A histidine, set beside a methionine in a helix, marks the binding site on the target, a SlyA domain transcriptional regulator from Ruminococcus. Nobody has measured binding here: every structure and outcome is a computed prediction.

Target sequence: MRHLGLEVHRLEKLMARQRGYSAAHQDADRQTGMHGYLLRYLYENQERDVFQRDIEKAFSISRSSVTVTLQLMEKNGLIRRESVAQDARLKRIVLTQKARDLHRQIEADILAFESNLARGISEEEQEVFLRVAKKMQENLREDLAKQGISICKGGDCE

Starting minibinder, 93 residues: SFKELAEQIKKLYYEFIEESGGYENIPKMEIKTFLEIVANDGPLMDPNDEEEKKLMKEVLKLALNLVENYDKETGSDEFEEEAEELKRLIKMV

This is the structural model for those sequences.
């Protein structure tokens, strides 16, 4: 008999005990927190001007939360505010070299972890695994909804 | 300065409460963002400045209150680990 839930539990236990996984989890947590999302967003959009309003819209969080986040990132040397050439009142948000280096390090750590995890697993097997995992998540969300338990995931509240 | 940032963090907390109408109505992403803001605020504090230590403790207590009431009002343990870490940090400051 196949016990899908038990195998998922065993996998999670192994990942939690892995020393290198703890470092990769810290980098992954940075990628899934607001600072990490913002770092990636700015990195991927370096070819155009990005303003605070764009960030508010992209992440669907309050202006106040974005303002404080940006102030912290600026004080930590991760971003700069720069005037736009044709309108000095507009301040675009740009990454510093420190922030670009940090982003590349985080991406490299995550890629190394995922590459090691996927050793000996074909792309077809990975696609099947992801599809099955998604279906199991859907089944659990439906069950929780029937029990009246609300789930908020990455800002996606039901 | 740290003092200015701490005041902005406190203002943000009260805006959450006023605008949401209840802890359970605050989006989880906003709670996580607030916790991250608080976590990145600590390195800016001068550990030899008693006023800044008091402010940091106040900010940590607001974060603890946020997550404990969210979990209580939603009937969940979503932020149990974060609450325990916040309690530890409050004792250390």
């Amino acid at each position: 008999m196949r016990h899908l839930g038990l195998e998922v539990h065993r996998l999670e236990k192994l990942m939690a005990r892995q020393r290198g996984y703890s470092a990769a989890h810290q980098d992954a947590d940075r990628q899934t927190g607001m600072h990490g999302y913002l770092l990636r967003y700015l990195y991927e959009n370096q070819e155009r001007d990005v303003f605070q309003r764009d960030i508010e819209k992209a992440f669907s969080i309050s202006r106040s939360s974005v303002t404080v986040t940006l102030q912290l990132m600026e004080k930590n040397g991760l971003i700069r505010r720069e005037s736009v050439a044709q309108d000095a009142r507009l301040k675009r948000i740009v990454l510093t070299q420190k922030a670009r280096d940090l982003h590349r390090q985080i991406e490299a750590d995550i890629l190394a972890f995922e590459s090691n995890l996927a050793r000996g697993i074909s792309e077809e097997e990975q696609e099947v695994f992801l599809r099955v995992a998604k279906k199991m998540q859907e089944n659990l969300r439906e069950d929780l909804a029937k029990q009246g338990i609300s789930i908020c995931k990455g800002g996606d509240c039901e | 300065s740290f003092k200015e940032l701490a005041e902005q963090i406190k203002k943000l907390y009260y805006e959450f409460i006023e605008e949401s109408g209840g802890y359970e109505n605050i989006p989880k992403m906003e709670i996580k963002t607030f916790l991250e803001i608080v976590a990145n605020d600590g390195p800016l504090m001068d550990p030899n400045d008693e006023e800044e230590k008091k402010l940091m403790k106040e900010v940590l207590k607001l974060a603890l209150n946020l997550v404990e009431n969210y979990d209580k009002e939603t009937g969940s343990d979503e932020f149990e680990e974060e609450a325990e870490e916040l309690k530890r940090l409050i004792k250390m400051v």

Each step alters the baseline, the best design so far. Substituted residues belong to the binder, and the residues they contact belong to the target.

Problem 1. What follows from phenylalanine in place of Leu5, glycine in place of Lys28, arginine in place of Glu30 and aspartate in place of Glu36? Leu5, in helix 1, grazes Val68 and Leu72. In helix 2, Lys28 meets Cys152, Glu30 hydrogen-bonds to Ser62 and Ser65, and Glu36 to the Met34 and His35 backbone.

Solution. The variant ranks worse and cannot be placed reliably. Disrupted hydrogen bonds may contribute, but no substitution is isolated.

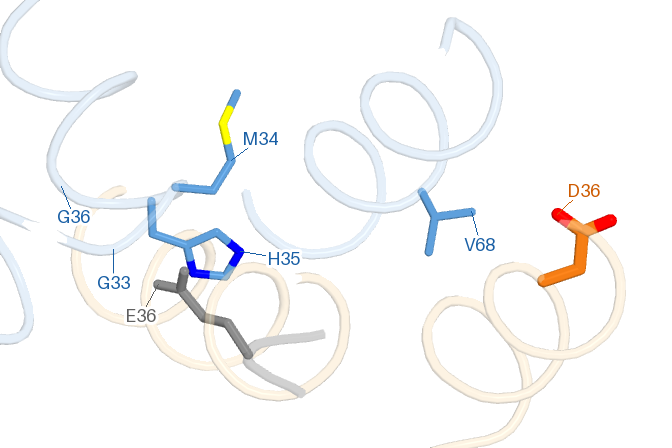
Aspartate (orange) in place of Glu36 (gray), overlaid on the earlier pose beside target Met34 and His35 (blue). In every panel, a dashed line is a polar contact in that particular model; the text counts only contacts that most of the models share.

Problem 2. Gln8 hydrogen-bonds to Gln71, Leu12 rests against Ser64 and Ser65, and Glu30 bonds to Ser62 and Ser65. What about threonine in place of Gln8, isoleucine in place of Leu12 and glutamine in place of Glu30?

Solution. This is a poorer predicted binder, with an uncertain pose. The lost charge may matter, or the beta-branched side chains may unsettle helix 1.

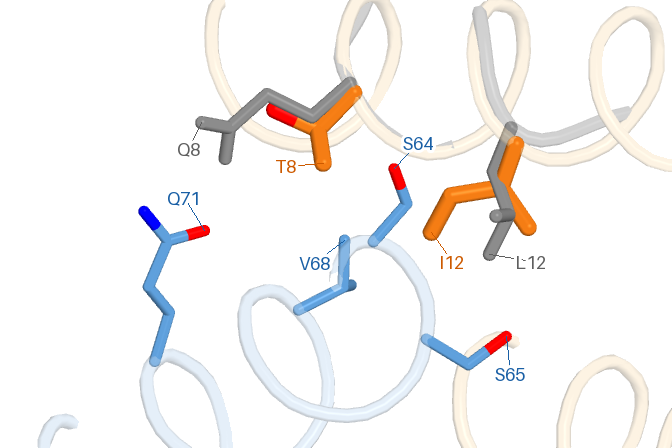
Isoleucine and threonine at 12 and 8, overlaid on the earlier pose near target Ser64, Ser65 and Gln71.

Problem 3. Asp41, in helix 2, brushes Leu72. How does leucine in place of Asp41 fare?

Solution. It comes out ahead in the prediction and becomes the baseline. Contact remains light, but a nonpolar side chain probably suits Leu72 better than a charge does.

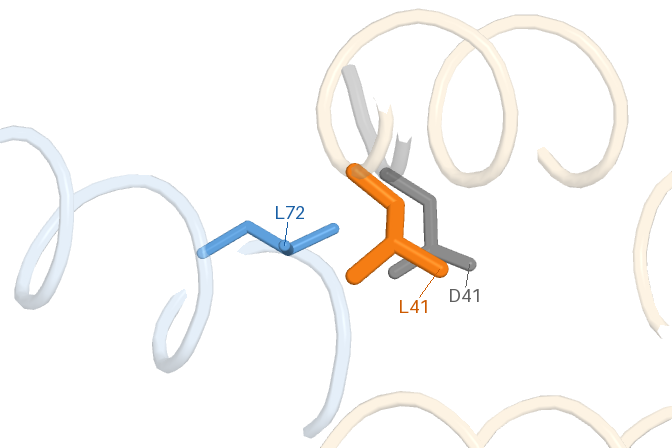
Leucine in place of Asp41, beside target Leu72.

Problem 4. Asp49 occupies a loop without lasting target contact. Does serine in place of Asp49 matter?

Solution. The ranking is about level, and the baseline stays. Serine finds no partner either.

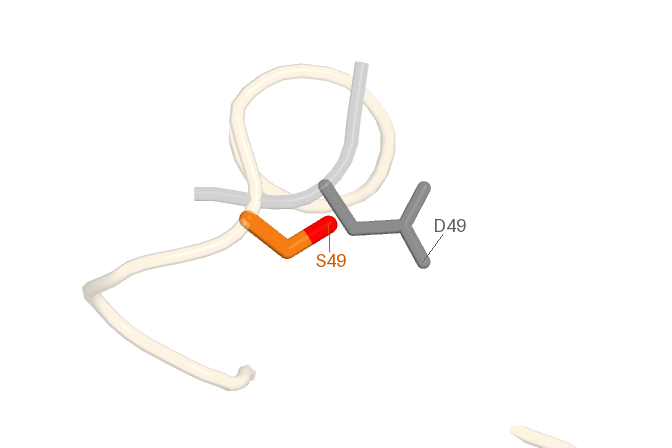
Serine in place of Asp49, with no target residue nearby.

Problem 5. Ile9, in helix 1, just reaches Val68. What happens with tryptophan in place of Ile9?

Solution. The design ranks far worse, without a dependable pose. The bulky indole probably cannot fit here.

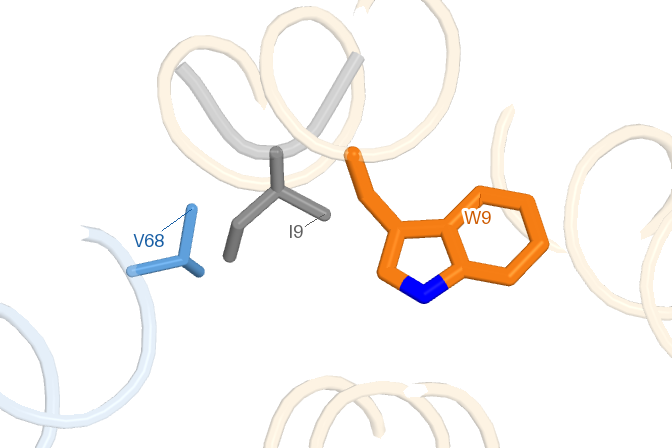
Tryptophan in place of Ile9, near target Val68.

Problem 6. Gln8, Glu30 and Glu36 make the hydrogen bonds described above, and Asn40 lies against His35. What about tyrosine in place of each of the first three, with leucine in place of Asn40?

Solution. The variant falls far behind in the prediction. Its placement is unresolved, though three large rings plausibly disrupt the polar contacts.

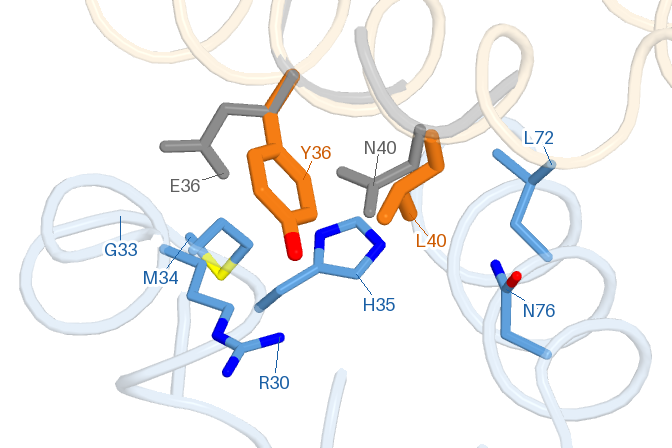
Tyrosine and leucine at 36 and 40, overlaid on the earlier pose near target Met34, His35 and Leu72.

Problem 7. Ile9 grazes Val68, Glu36 bonds to the Met34 and His35 backbone, and Asn40 meets His35. How do valine in place of Ile9, serine in place of Glu36 and methionine in place of Asn40 compare?

Solution. Together they give a better predicted binder and are kept. Val9 makes only light contact, while Ser36 hydrogen-bonds to both backbone and ring of His35. Met40 nestles among His35, Thr69, Leu72 and Met73, its backbone bonding to Asn76, and binder Ile37 gains Thr69. A short polar group beside fuller nonpolar packing may explain the gain.

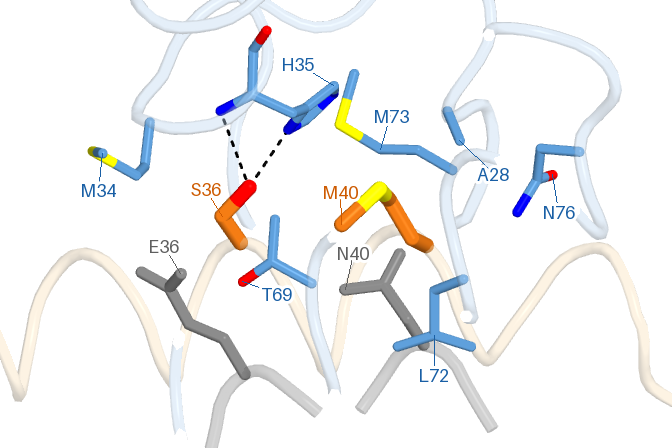
Methionine and serine at 40 and 36, with target His35, Thr69, Leu72 and Met73.

Problem 8. Gln8 now only brushes Gln71, while in helix 2 Lys32 skims Met34 and Ala39 skims Ala28 and Gln31. What about isoleucine in place of Gln8, glutamate in place of Lys32 and threonine in place of Ala39?

Solution. The rank hardly moves, so the baseline holds. In a shifted pose, Ile8 meets Val68 and Thr39 meets His35, without net benefit.

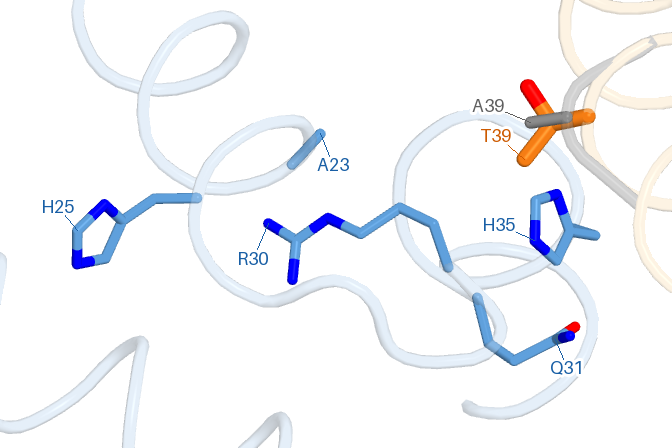
Threonine in place of Ala39, near target Gln31 and His35.

Problem 9. Gln8 brushes Gln71 and Pro43 touches Ala28, while binder Tyr70 and Glu80 lack steady partners. What follows from alanine in place of Gln8, glutamate in place of Pro43 and phenylalanine in place of both Tyr70 and Glu80?

Solution. The variant roughly ties and is set aside. The pose moves, with Glu43 grazing Asn76 and binder Leu5 reaching Lys75. Gln8 appears replaceable.

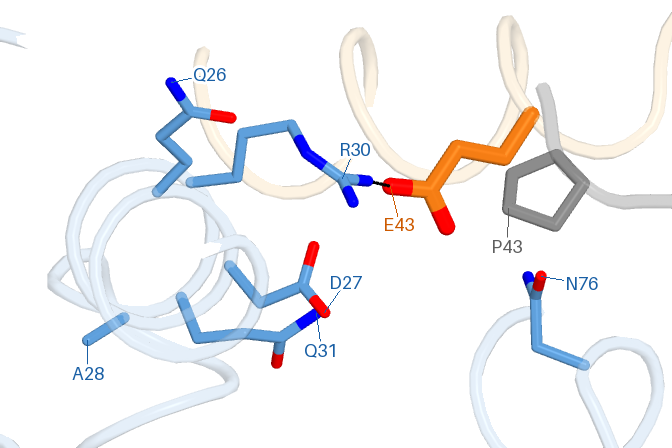
Glutamate in place of Pro43, near target Ala28 and Asn76.

Problem 10. Glu15, in helix 1, hydrogen-bonds to Ser64. What does aspartate in place of Glu15 do?

Solution. Predicted binding is much the same, and Glu15 stays. The shorter side chain loses the bond, while binder Met29 gains Met34.

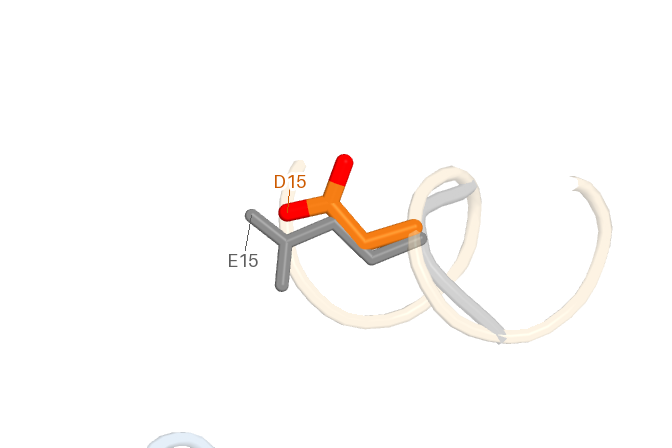
Aspartate in place of Glu15, with the old binder overlaid on the new pose.

Problem 11. Glu30 engages Ile61, Ser62 and Ser65, Ser36 bonds to His35, and helix 4's Glu82 and Leu89 lack partners. What about valine in place of Glu30, asparagine in place of Ser36, tyrosine in place of Glu82 and methionine in place of Leu89?

Solution. This combination ranks worse. The pose shifts, Val30 loses contact, Asn36 touches His35 without bonding, and binder Met29 and Ile37 leave Ile61 and Thr69, respectively. The missing hydrogen bonds are a likely cause.

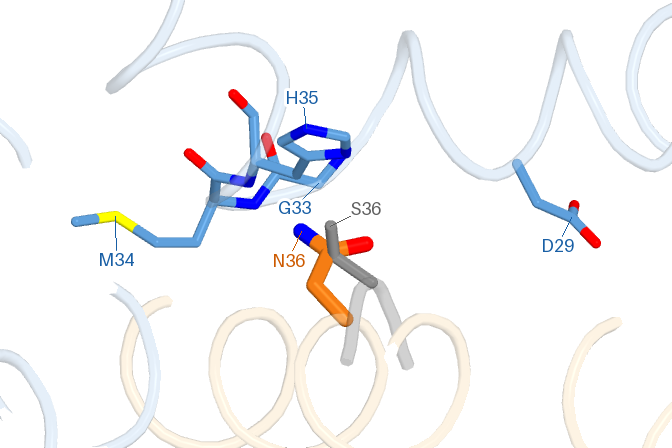
Asparagine in place of Ser36, beside target Met34 and His35.

Problem 12. Val9 grazes Val68 and Leu72, Phe16 grazes Ser65, and helix 4's Glu80 and Glu85 make no lasting contact. How do isoleucine in place of Val9, leucine in place of Phe16, aspartate in place of Glu80 and leucine in place of Glu85 fare?

Solution. The design ranks better, and all four enter the baseline. Ile9 and Leu16 touch only lightly, but Asp80 forms a salt bridge with Lys13, which also bonds to the backbone of binder Glu78. Leu85 covers Gly20 and Ala24, small residues that leave room for a nonpolar neighbour. Engaging helix 4 probably drives the gain.

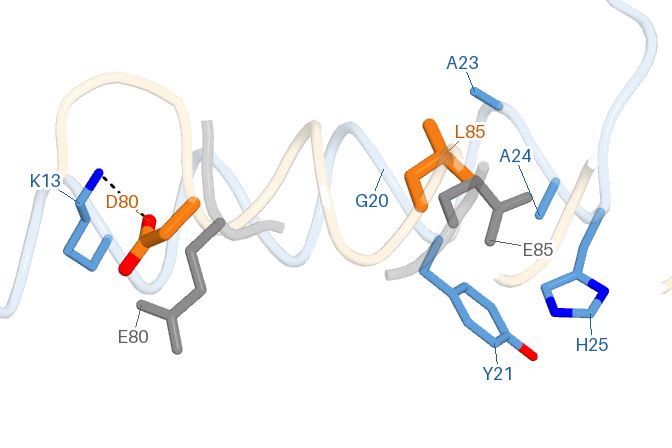
Leucine and aspartate at 85 and 80, with target Lys13, Gly20 and Ala24.

Problem 13. Glu15 still bonds to Ser64. How does aspartate in place of Glu15 fare on this baseline?

Solution. It again ranks about level and is not kept. The bond disappears, suggesting that it contributes little.

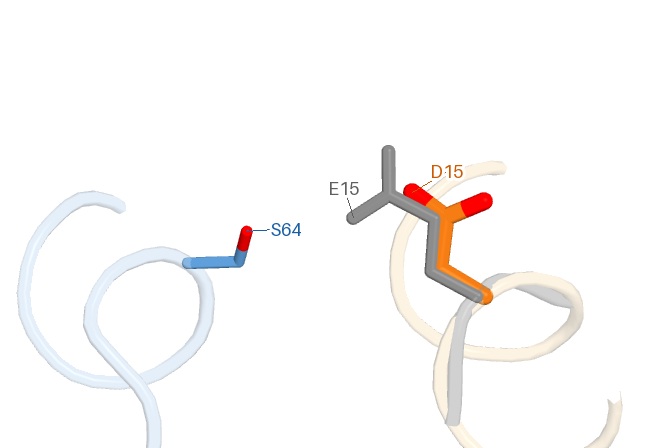
Aspartate in place of Glu15, near target Ser64.

Problem 14. Ile9 skims Val68, Glu15 bonds to Ser64, and Glu30 engages Ile61, Ser62 and Ser65. What about valine in place of Ile9, histidine in place of Glu15 and methionine in place of Glu30?

Solution. A far poorer predicted binder results. His15 has no partner, Met30 retains only Ile61, and packing along helix 2 thins. Since Val9 and loss of the Ser64 bond are tolerated elsewhere, suspicion falls on position 30.

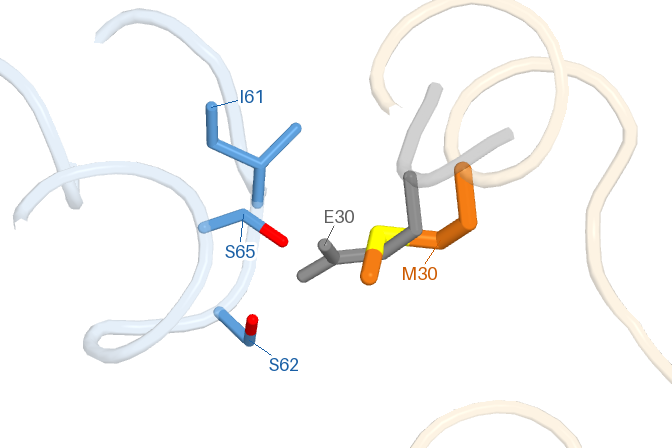
Methionine in place of Glu30, with target Ile61, Ser62 and Ser65.

Problem 15. Gln8 bonds to Gln71, Glu30 to Ser62 and Ser65, and Ser36 to His35, while Ile37 sits against Val68, Thr69 and Leu72. What follows from glutamate in place of Gln8, aspartate in place of Glu30, alanine in place of Ser36 and glycine in place of Ile37?

Solution. The variant comes out far behind in the prediction. Asp30 preserves its contacts, but Glu8 and Ala36 make no hydrogen bonds to the target, and Gly37 scarcely reaches it. Glycine may cost both packing and helix stability.

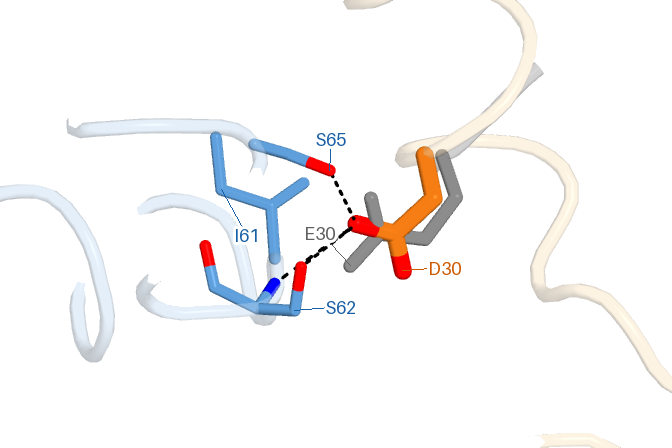
Aspartate in place of Glu30, with target Ile61, Ser62 and Ser65.

Problem 16. Met40 contacts His35, Thr69, Leu72, Met73 and Asn76. How does leucine in place of Met40 compare?

Solution. The two rank about equally, and methionine stays. Leucine keeps His35, Leu72 and the backbone bond to Asn76, which apparently suffice.

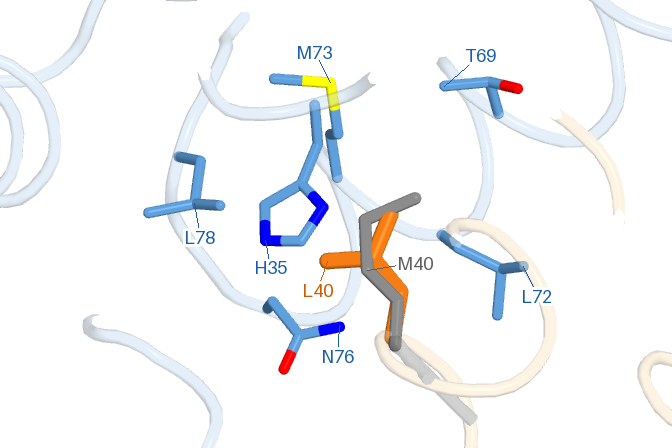
Leucine in place of Met40, among target His35, Leu72 and Asn76.

Problem 17. Met29 touches Ile61, Ile37 and Met40 pack around Thr69 and Leu72, and Leu44 meets Lys75 and Asn76. What about phenylalanine in place of Met29, glycine in place of Ile37, serine in place of Met40 and aspartate in place of Leu44?

Solution. This ranks far worse. Phe29 adds Met34, Tyr37 and Phe59, Ser40 bonds to Asn76, and Asp44 pairs with Lys75. These gains seemingly cannot offset the packing lost around Leu72 and along binder helix 4.

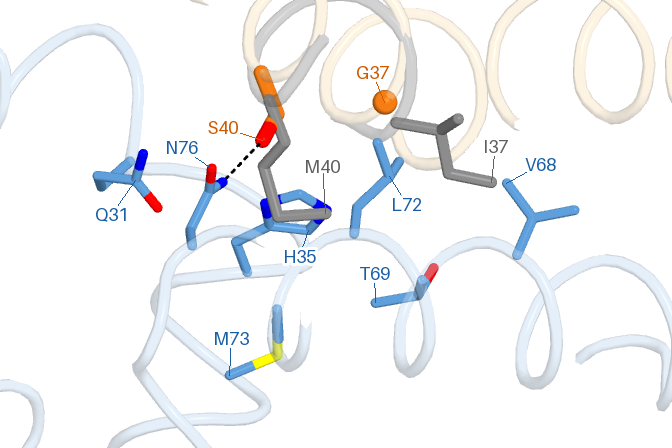
Serine and glycine at 40 and 37, with target His35, Leu72 and Asn76.

The best design comes from step 12, building on steps 3 and 7, and ranks far better than the start.

Final sequence: SFKELAEQIKKLYYELIEESGGYENIPKMEIKTFLSIVAMLGPLMDPNDEEEKKLMKEVLKLALNLVENYDKETGSDEFDEEAELLKRLIKMV

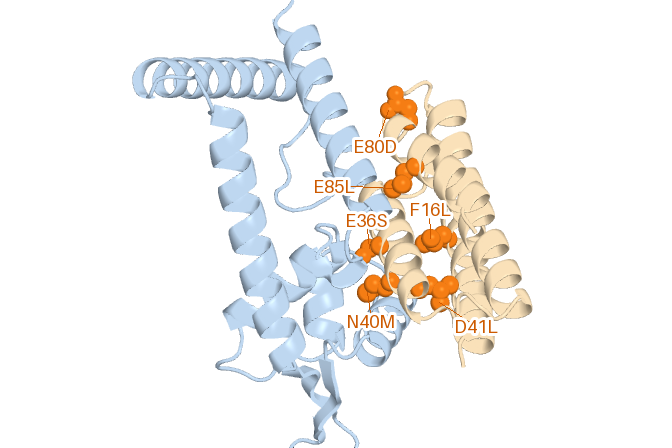
The final complex, target pale blue and binder pale orange, with side chains changed from the start as orange spheres.

The predictions favor a binder whose helix 2 carries the interface. Nonpolar side chains suit the surface around target Leu72: isoleucine at 37, methionine or leucine at 40, and leucine at 41. Binder Glu30 supplies hydrogen bonds to Ser62 and Ser65, and binder Ser36 to His35. On helix 4, aspartate at 80 and leucine at 85 extend the interface to target Lys13, Gly20 and Ala24. Most of these preferences are inferred from combined substitutions.

Binder positions 8 and 15 tolerate some variation. The predictions argue against tryptophan at 9 and, less directly, against removing the acid at 30 or stripping the nonpolar side chains from 37 and 40.